The target is an actinomycete protein annotated as containing the C-terminal domain of the helix-turn-helix transcriptional repressor KstR2. The sequence used may be only one domain of it.

Target sequence: MSPAALYIHYKTKEELLHRISRIGHDKALEILRTAARREGSARERLADAVSSFVRWHAGRRTTARVVQYELDALGPEARAEIVALRRQVDAEVRGIIEDGVASGEFDVLDVQGTTLAVLSLCIDVARWFSVDGPRTPEEVGALYADLVLRMVAAGQPRA

The site is mostly helical and spans two stretches of the target, Y10 to I23 and G59 to E70. It presents aliphatic side chains (L16, L17, I20, I23, V66), tyrosines (Y10, Y69) and threonines (T12, T62, T63), along with an acidic E70 and a set of basic residues (K11, K13, R19, R60, R61, R65).

The starting design is a 65-residue minibinder: NKISKPYKIIDKNGDELLIYEYDDGTIIAAFQDPEDPNLFVVFIASEDGSVLKEMTKEELEKLIQ

The predicted pose of the binder on its target:
């Protein structure tokens, strides 16, 4: 293979899709980590995580759809790397939910299952969102944050 | 003073991807949105690094000129 400058000369669609998928997942992880590590209650952090993640999926919906459409084209090593990134994304949201359960802000039946449901709701925005629709990415983000907080609410925070 | 030379790569399903390679080593690859033919995610890679941008067909055509 040629020197480093020539390594940008991609040979396969799979190689390009792997790079694109990596960039998208790294950004998703950065968004969720920023929200998870902000000061504030678990309620505030979860709302920020959901609204930001939804806004990203609405605003980067072509990236998300291309990666989802072409995911099966990745080879096993590239797919394993993407799966590992998705596990880290899961862990960031799960951590916020666990903090809220520990503080008494949240009362959920199944933390892992609730995390999956929240991620699924946010990610699916890329499939249906349209700039011609009635809501901006910000409005969908705010709506989904409110819905998720209702899903996890304990009724009263701890004293 | 940039001159693009498009080339094609073909995936396992026979689908073509057109790549624009410039004389400075920059490449531009565009993936069409599967649900909106006017939208693309565009991968731009150069010696300085790589970036993803989402753009319309018109914006892409302007970029690759």
């Amino acid at each position: 293979m040629s020197p480093a400058a020539l390594y940008i000369h991609y040979k396969t669609k799979e190689e390009l899709l792997h790079r694109i998928s990596r960039i998208g997942h790294d950004k998703a992880l950065e968004i969720l980590r920023t929200a998870a590590r902000r000061e504030g209650s678990a309620r505030e952090r979860l709302a920020d995580a959901v609204s930001s993640f939804v806004r990203w999926h609405a605003g980067r919906r072509t990236t998300a759809r291309v990666v989802q459409y072409e995911l099966d084209a990745l080879g096993p090593e590239a797919r394993a790397e993407i799966v590992a990134l998705r596990r880290q994304v899961d862990a960031e949201v799960r951590g916020i939910i666990e903090d809220g359960v520990a503080s008494g802000e949240f009362d959920v039946l199944d933390v892992q299952g609730t995390t999956l449901a929240v991620l699924s709701l946010c990610i699916d925005v890329a499939r249906w969102f349209s700039v011609d629709g009635p809501r901006t990415p910000e409005e969908v983000g705010a709506l989904y944050a409110d819905l998720v907080l209702r899903m996890v609410a304990a009724g009263q925070p701890r004293a | 003073n940039k001159i693009s030379k498009p080339y094609k790569i073909i995936d396992k399903n026979g689908d073509e991807l057109l790549i624009y390679e410039y004389d400075d080593g920059t490449i531009i690859a565009a993936f069409q949105d599967p649900e909106d033919p006017n939208l693309f995610v565009v991968f731009i890679a150069s010696e300085d690094g790589s970036v993803l941008k989402e753009m319309t067909k018109e914006e892409l055509e302007k970029l690759i000129q």

All structures here are computed models, so every effect on binding is a prediction and not a measurement. Each trial is compared with the parent, meaning the best design up to that point. The starting design cannot be placed on the target with confidence.

Trial 1 makes the change D33S in a binder loop, and the variant ranks lower. The change removes a negative charge, but neither version has a reliable placement, so contacts cannot explain the result.

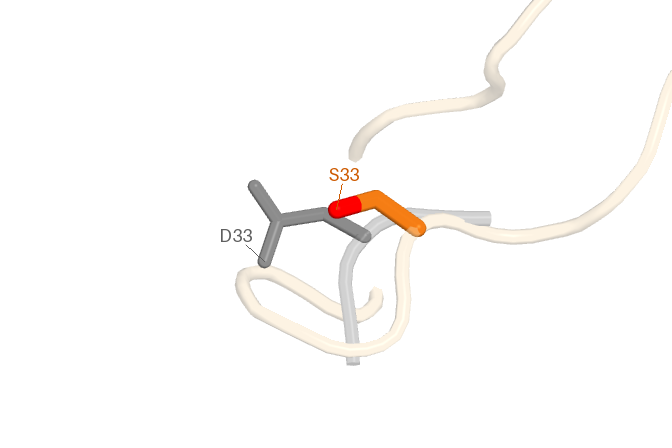
D33S, with the old binder laid onto the new pose and no target residue close enough to draw; close-ups show the old side chain in gray, the new in orange and target residues in blue. Throughout, dashed lines are the polar contacts of just the one model drawn; a bond that most other predictions lack is treated as absent in the text.

Trial 2 combines the loop changes E35R and E47I, which are predicted to be damaging. Losing both glutamates makes the binder more positive, which may suit a basic site poorly, although the binding mode is too uncertain to tell.

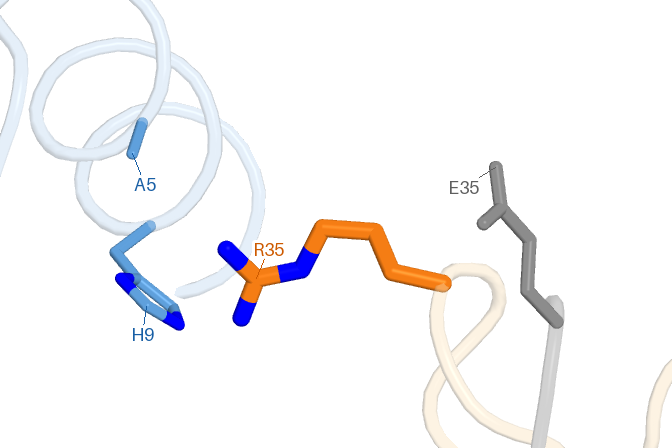
E35R near target A5 and H9, with the old binder laid onto the new pose.

In trial 3, E21W, A29L and P34L together rank lower. They add hydrophobic bulk to binder strands 2 and 3 and to a loop, yet no dependable interface emerges.

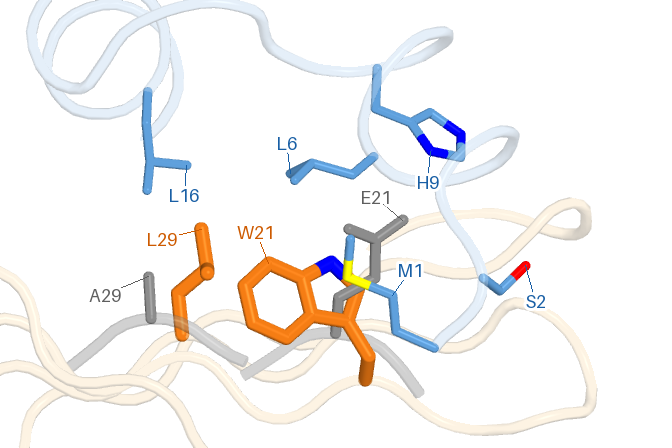
E21W and A29L with target M1, S2, L6, H9 and L16.

Trial 4 introduces F31H, V41L and F43Y, with a damaging predicted effect. Phenylalanines on binder strands 3 and 4 become more polar rings, and a valine grows. The placement remains unresolved, and the cost cannot be assigned to one change.

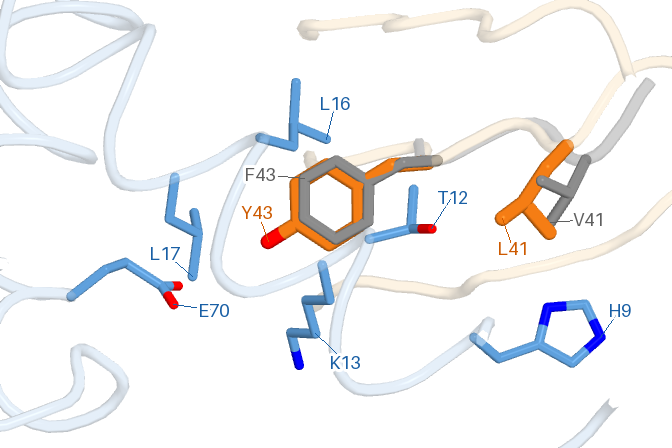
F43Y and V41L near target H9, T12, K13, L16, L17 and E70, with the old binder laid onto the new pose.

With F43D and E54S, trial 5 ranks lower. Binder strand 4 trades an aromatic ring for a charge, and strand 5 loses a carboxylate. Again there are no trustworthy contacts to interpret, and the starting design remains the parent.

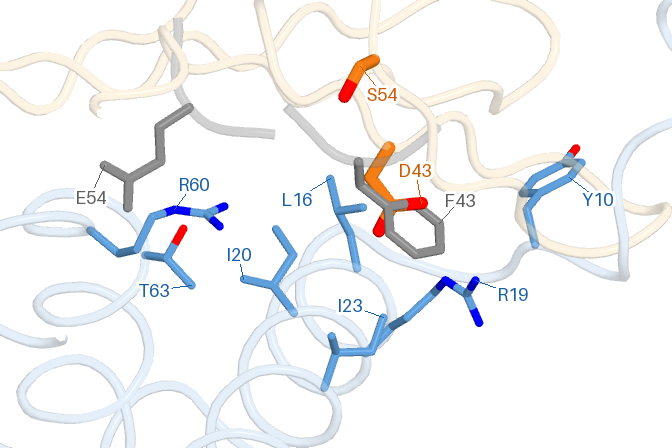
F43D and E54S with target Y10, L16, R19, I20, I23, R60 and T63.

Trial 6 pairs L39M with S50E and is predicted to be advantageous. The binder now adopts a defined position. On its strand 5, E50 forms a hydrogen bond with target Y10 and a salt bridge with target R19, against which it also packs. Binder M39, on strand 4, only grazes target T62. Glutamate has the charge and reach to engage both Y10 and R19, making it the likelier contributor, but the changes are not tested separately. Both are carried forward.

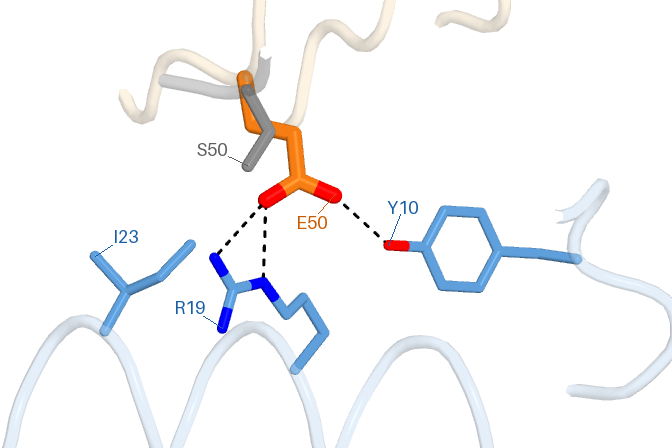
S50E with target Y10, R19 and I23.

F31Y, the single change in trial 7, ranks lower. In the parent, F31 on binder strand 3 nestles among target K13, L16, L17, I20 and V66. Tyrosine adds a hydrogen bond to the K13 backbone but gives up the packing with L16 and V66. The ring appears to fit this largely nonpolar patch closely, and the new bond does not seem to repay the disturbed fit.

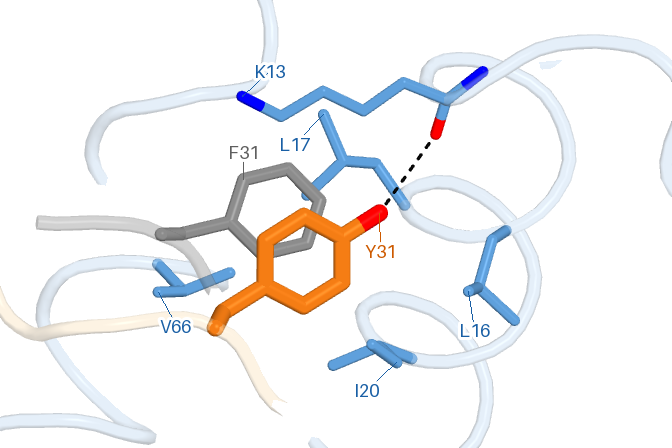
F31Y with target K13, L16, L17, I20 and V66.

Trial 8 brings together L17F, I19F and K57R, and the design ranks higher. On binder strand 2, L17 packs only against target K13, whereas F17 also reaches target L16. Binder F19 rests on that same leucine, which I19 merely brushes. Position 57, in the binder's helix, makes no lasting target contact as either residue. Elsewhere, binder I27 gains packing with target Y10 and binder A29 with target L16, while binder I9 loses its packing with target T12 and K13, and binder D11 with K13. Better coverage of L16 by the larger rings is a plausible explanation, although no change is isolated. This design becomes the parent.

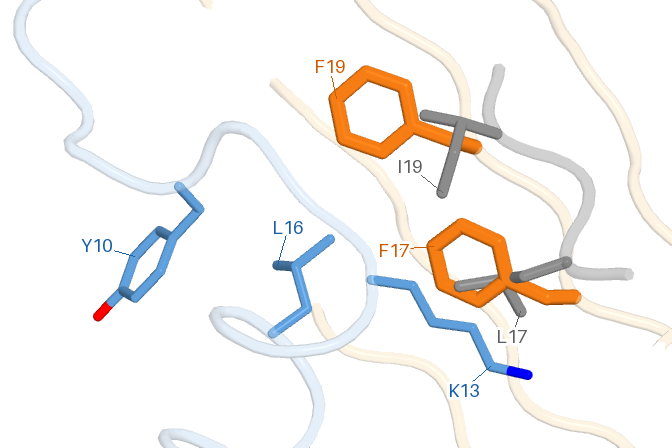
L17F and I19F with target Y10, K13 and L16.

In trial 9, E21D, D23Q and E50L are predicted to be strongly damaging. Binder positions 21 and 23 have no steady hold on the target before or after. Leucine at position 50 cannot make the hydrogen bond to target Y10 or the salt bridge to target R19, and only skims those residues and I23. Binder I27, A29 and F43 also lose packing with target Y10, L16 and I23, respectively. The result is consistent with E50 acting as a polar anchor, though the other changes may contribute.

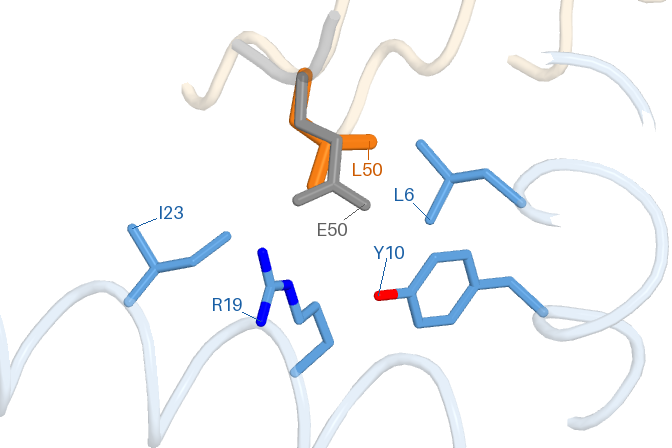
E50L with target L6, Y10, R19 and I23.

Trial 10 tests E47K, which is predicted to be tolerated and ranks about level with the parent. The glutamate in this binder loop has no persistent target contact, and the lysine makes only a glancing one with target Y7. The position is probably too peripheral for its charge to matter much. The change is not retained.

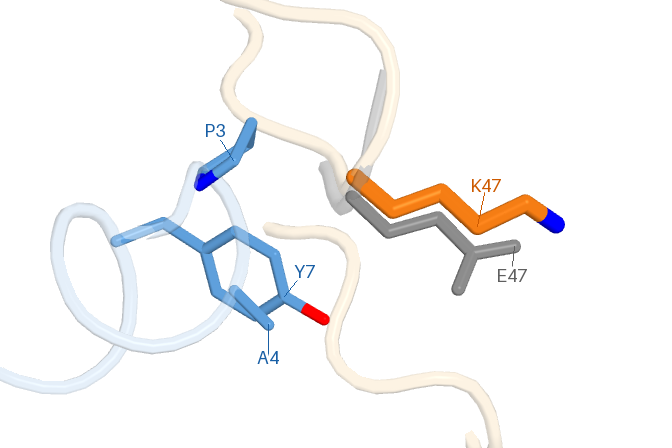
E47K with target P3, A4 and Y7.

G25I in trial 11 ranks far lower. Glycine on binder strand 3 lies in slight contact with target I8, and isoleucine makes no steady contact. So small a loss does not account for the penalty. A branched side chain may strain a backbone conformation that glycine accommodates easily.

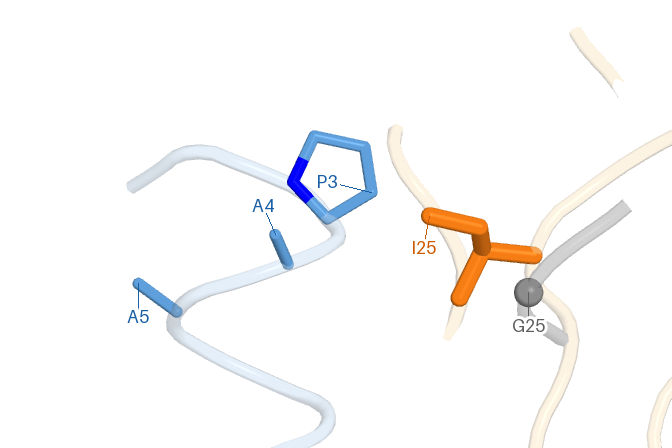
G25I with target P3, A4 and A5.

Trial 12 makes the change K53E on binder strand 5, and the prediction is advantageous. Both side chains have only marginal contact with target R60, but the reversal replaces a like charge near that arginine with an opposite one. Farther away, binder Y7 gains a hydrogen bond to the target K11 backbone, binder E21 a salt bridge to K11, and binder I9 packing with target K13. The salt bridge from binder D11 to K13 is lost. A better charge match and a small shift in seating may explain the gain, since no direct salt bridge to R60 appears. The variant is the new parent.

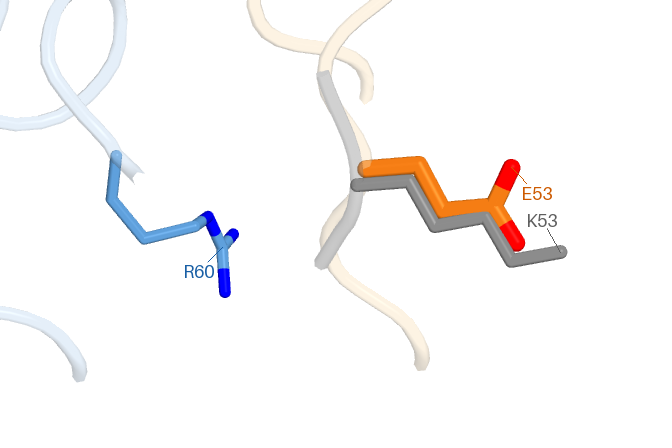
K53E with target R60.

For trial 13, P34F is predicted to be severely damaging. Proline in this binder loop packs against target R65, V66 and Y69, while phenylalanine has only slight contact with R65 and E70. Binder F31 loses target V66, binder I9 loses target K13, and the bond from binder Y7 to target K11 disappears. Binder D11 regains its salt bridge with K13, without rescuing the design. Proline's compact ring and constrained backbone probably hold the loop in a shape that fits the target helix.

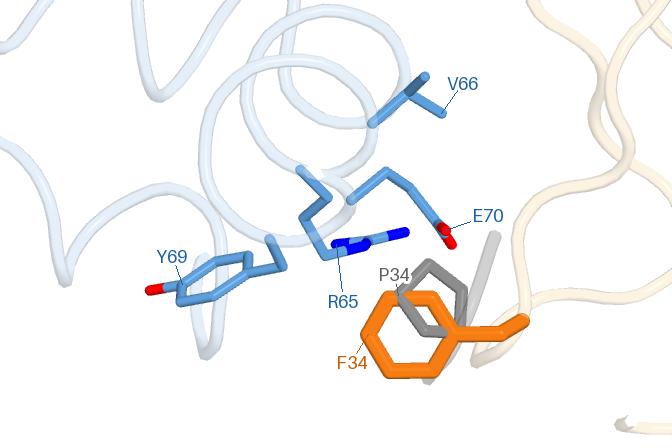
P34F with target R65, V66, Y69 and E70.

Trial 14 combines I9L, E21D and V41I and ranks much lower. Each change is chemically conservative, yet each position loses a contact. Binder L9 no longer packs on target K13, the shorter D21 misses the salt bridge with target K11, and I41 keeps target T63 and V66 but loses T62. The binder's Y7 hydrogen bond and its F31 contact with target V66 also go, while its D11 pairs with target K13 again. Precise length and branching seem to matter, but the individual costs are unknown.

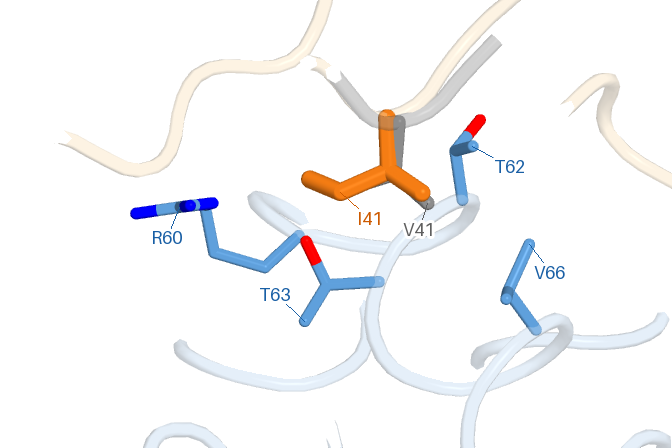
V41I with target R60, T62, T63 and V66.

Trial 15 applies F17V alone, at a large predicted cost. Binder F17 spans target K13 and L16, whereas valine scarcely reaches K13. Binder Y7 and E21 both release target K11, and binder V41 loses target T62. Added packing between binder E50 and target R19 does not compensate. This isolated change suggests that position 17 needs a large side chain to bridge to the target helix.

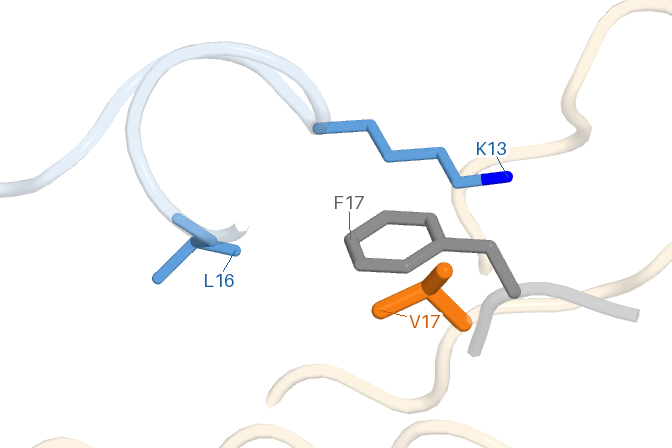
F17V with target K13 and L16.

The changes in trial 16 are F31W, P34L and E35M, and the variant ranks far below the parent. Binder W31 retains target K13, L17 and V66 but loses L16 and I20. In the binder loop, L34 keeps none of proline's contacts, and M35 still packs on target R65 but lacks glutamate's packing and hydrogen bond with target Y69. Binder Y7 and E21 again let go of target K11, while binder D11 packs on target K13 and no longer lies close to target E70. The changes cannot be separated, but added hydrophobic bulk appears to be a poor substitute for fit.

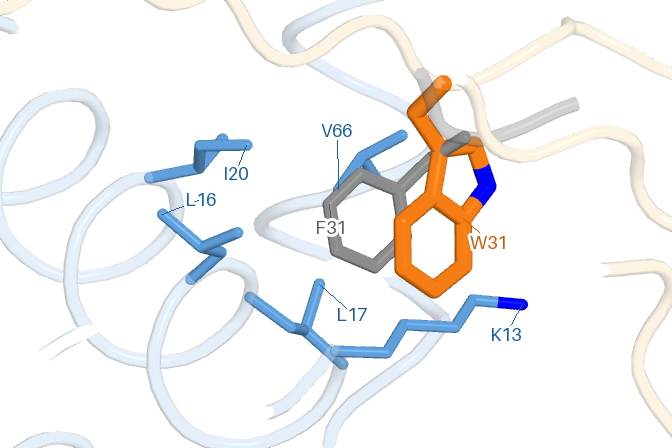
F31W with target K13, L16, L17, I20 and V66.

Trial 17 introduces D11N, E50D and E54Q, which are predicted to be highly damaging. Binder N11 removes a like-charge approach to target E70. Binder Q54 keeps glutamate's contacts with target R60, T62 and T63 and adds hydrogen bonds to the backbone of target G59 and R61. However, the shorter binder D50 keeps the salt bridge to target R19 without the hydrogen bond to target Y10, and binder V41 loses target T62. The missing Y10 bond or the reduced negative charge may outweigh the apparent gains.

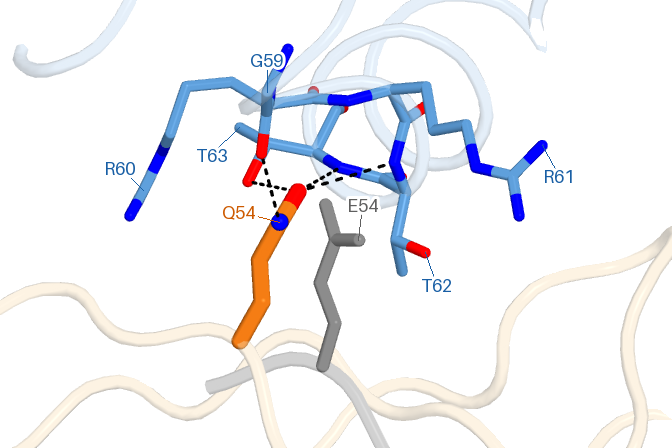
E54Q with target G59, R60, R61, T62 and T63.

With E35D, D36Y and E53P, trial 18 ranks far lower, and the binder can no longer be placed reliably. In the parent, binder E35 engages target R65 and Y69, D36 lies at the fringe of target R61 and R65, and E53 is near target R60. Shortening one acid and removing the others could weaken attraction to these arginines, and proline could disrupt binder strand 5. No single cause can be identified.

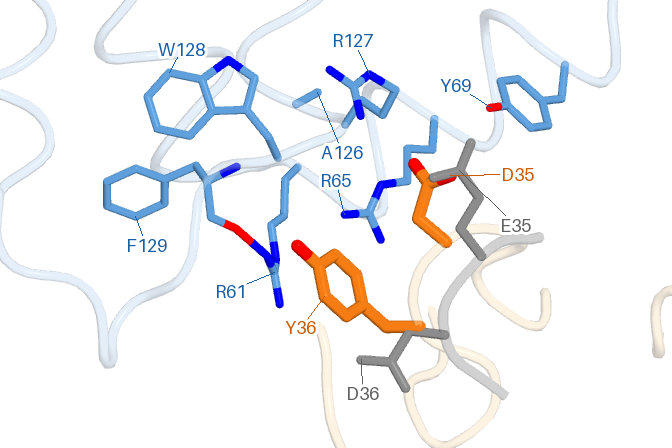
E35D and D36Y with target R61, R65, Y69 and A126 to F129, the variant laid onto the parent's pose.

Trial 19 pairs F17V with S46D and is predicted to be strongly damaging. Binder V17 packs on target K13 but again misses L16, and binder Y7 and E21 lose target K11. Binder D11 and E50 gain packing with target K13 and R19, respectively. Loop position 46 makes no steady contact as either residue. Since F17V alone carries a large penalty, it probably accounts for this one.

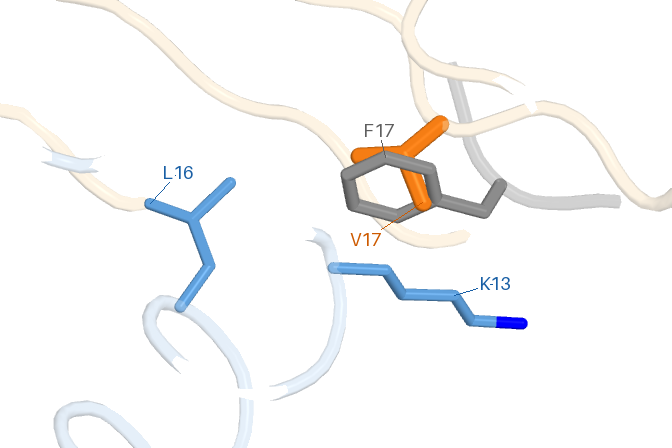
F17V with target K13 and L16.

The best design overall comes from trial 12 and carries L17F, I19F, L39M, S50E, K53E and K57R. It ranks far above the starting design, and its interface is modelled with confidence.

Final sequence: NKISKPYKIIDKNGDEFLFYEYDDGTIIAAFQDPEDPNMFVVFIASEDGEVLEEMTREELEKLIQ

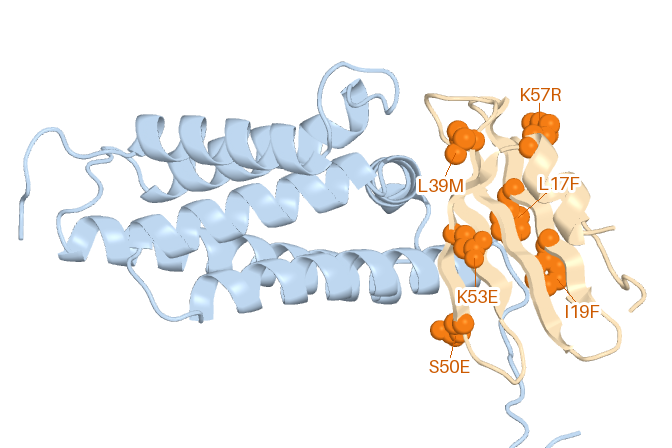
The final complex, with the target in pale blue, the binder in pale orange and side chains that differ from the start as orange spheres.

The predictions favor a binder sheet that lays a closely fitted nonpolar face across the target helices. Binder F31 sits among target K13, L16, L17, I20 and V66, and binder F17 covers K13 and L16. Single changes support phenylalanine at both positions. Binder F19, A29, F43 and L52 extend the packing over target L16, I20 and I23, while binder V41 meets target T62, T63 and V66. In the adjoining binder loop, the models prefer proline at position 34, against target R65, V66 and Y69.

Around this core, the predictions favor acidic side chains with enough reach. Binder E50 engages target Y10 and R19, E21 pairs with target K11, D33 with target T62 and R65, E35 with target R65 and Y69, and E54 with target T62 and T63. Their individual contributions are not isolated, although glutamate at position 53, near target R60, outranks lysine on its own. The models argue against shrinking binder position 17, enlarging or adding polarity to the ring at 31, and putting bulky residues in place of G25 or P34. Combinations that shorten or neutralize the interface glutamates also rank lower, even when they add hydrogen bonds.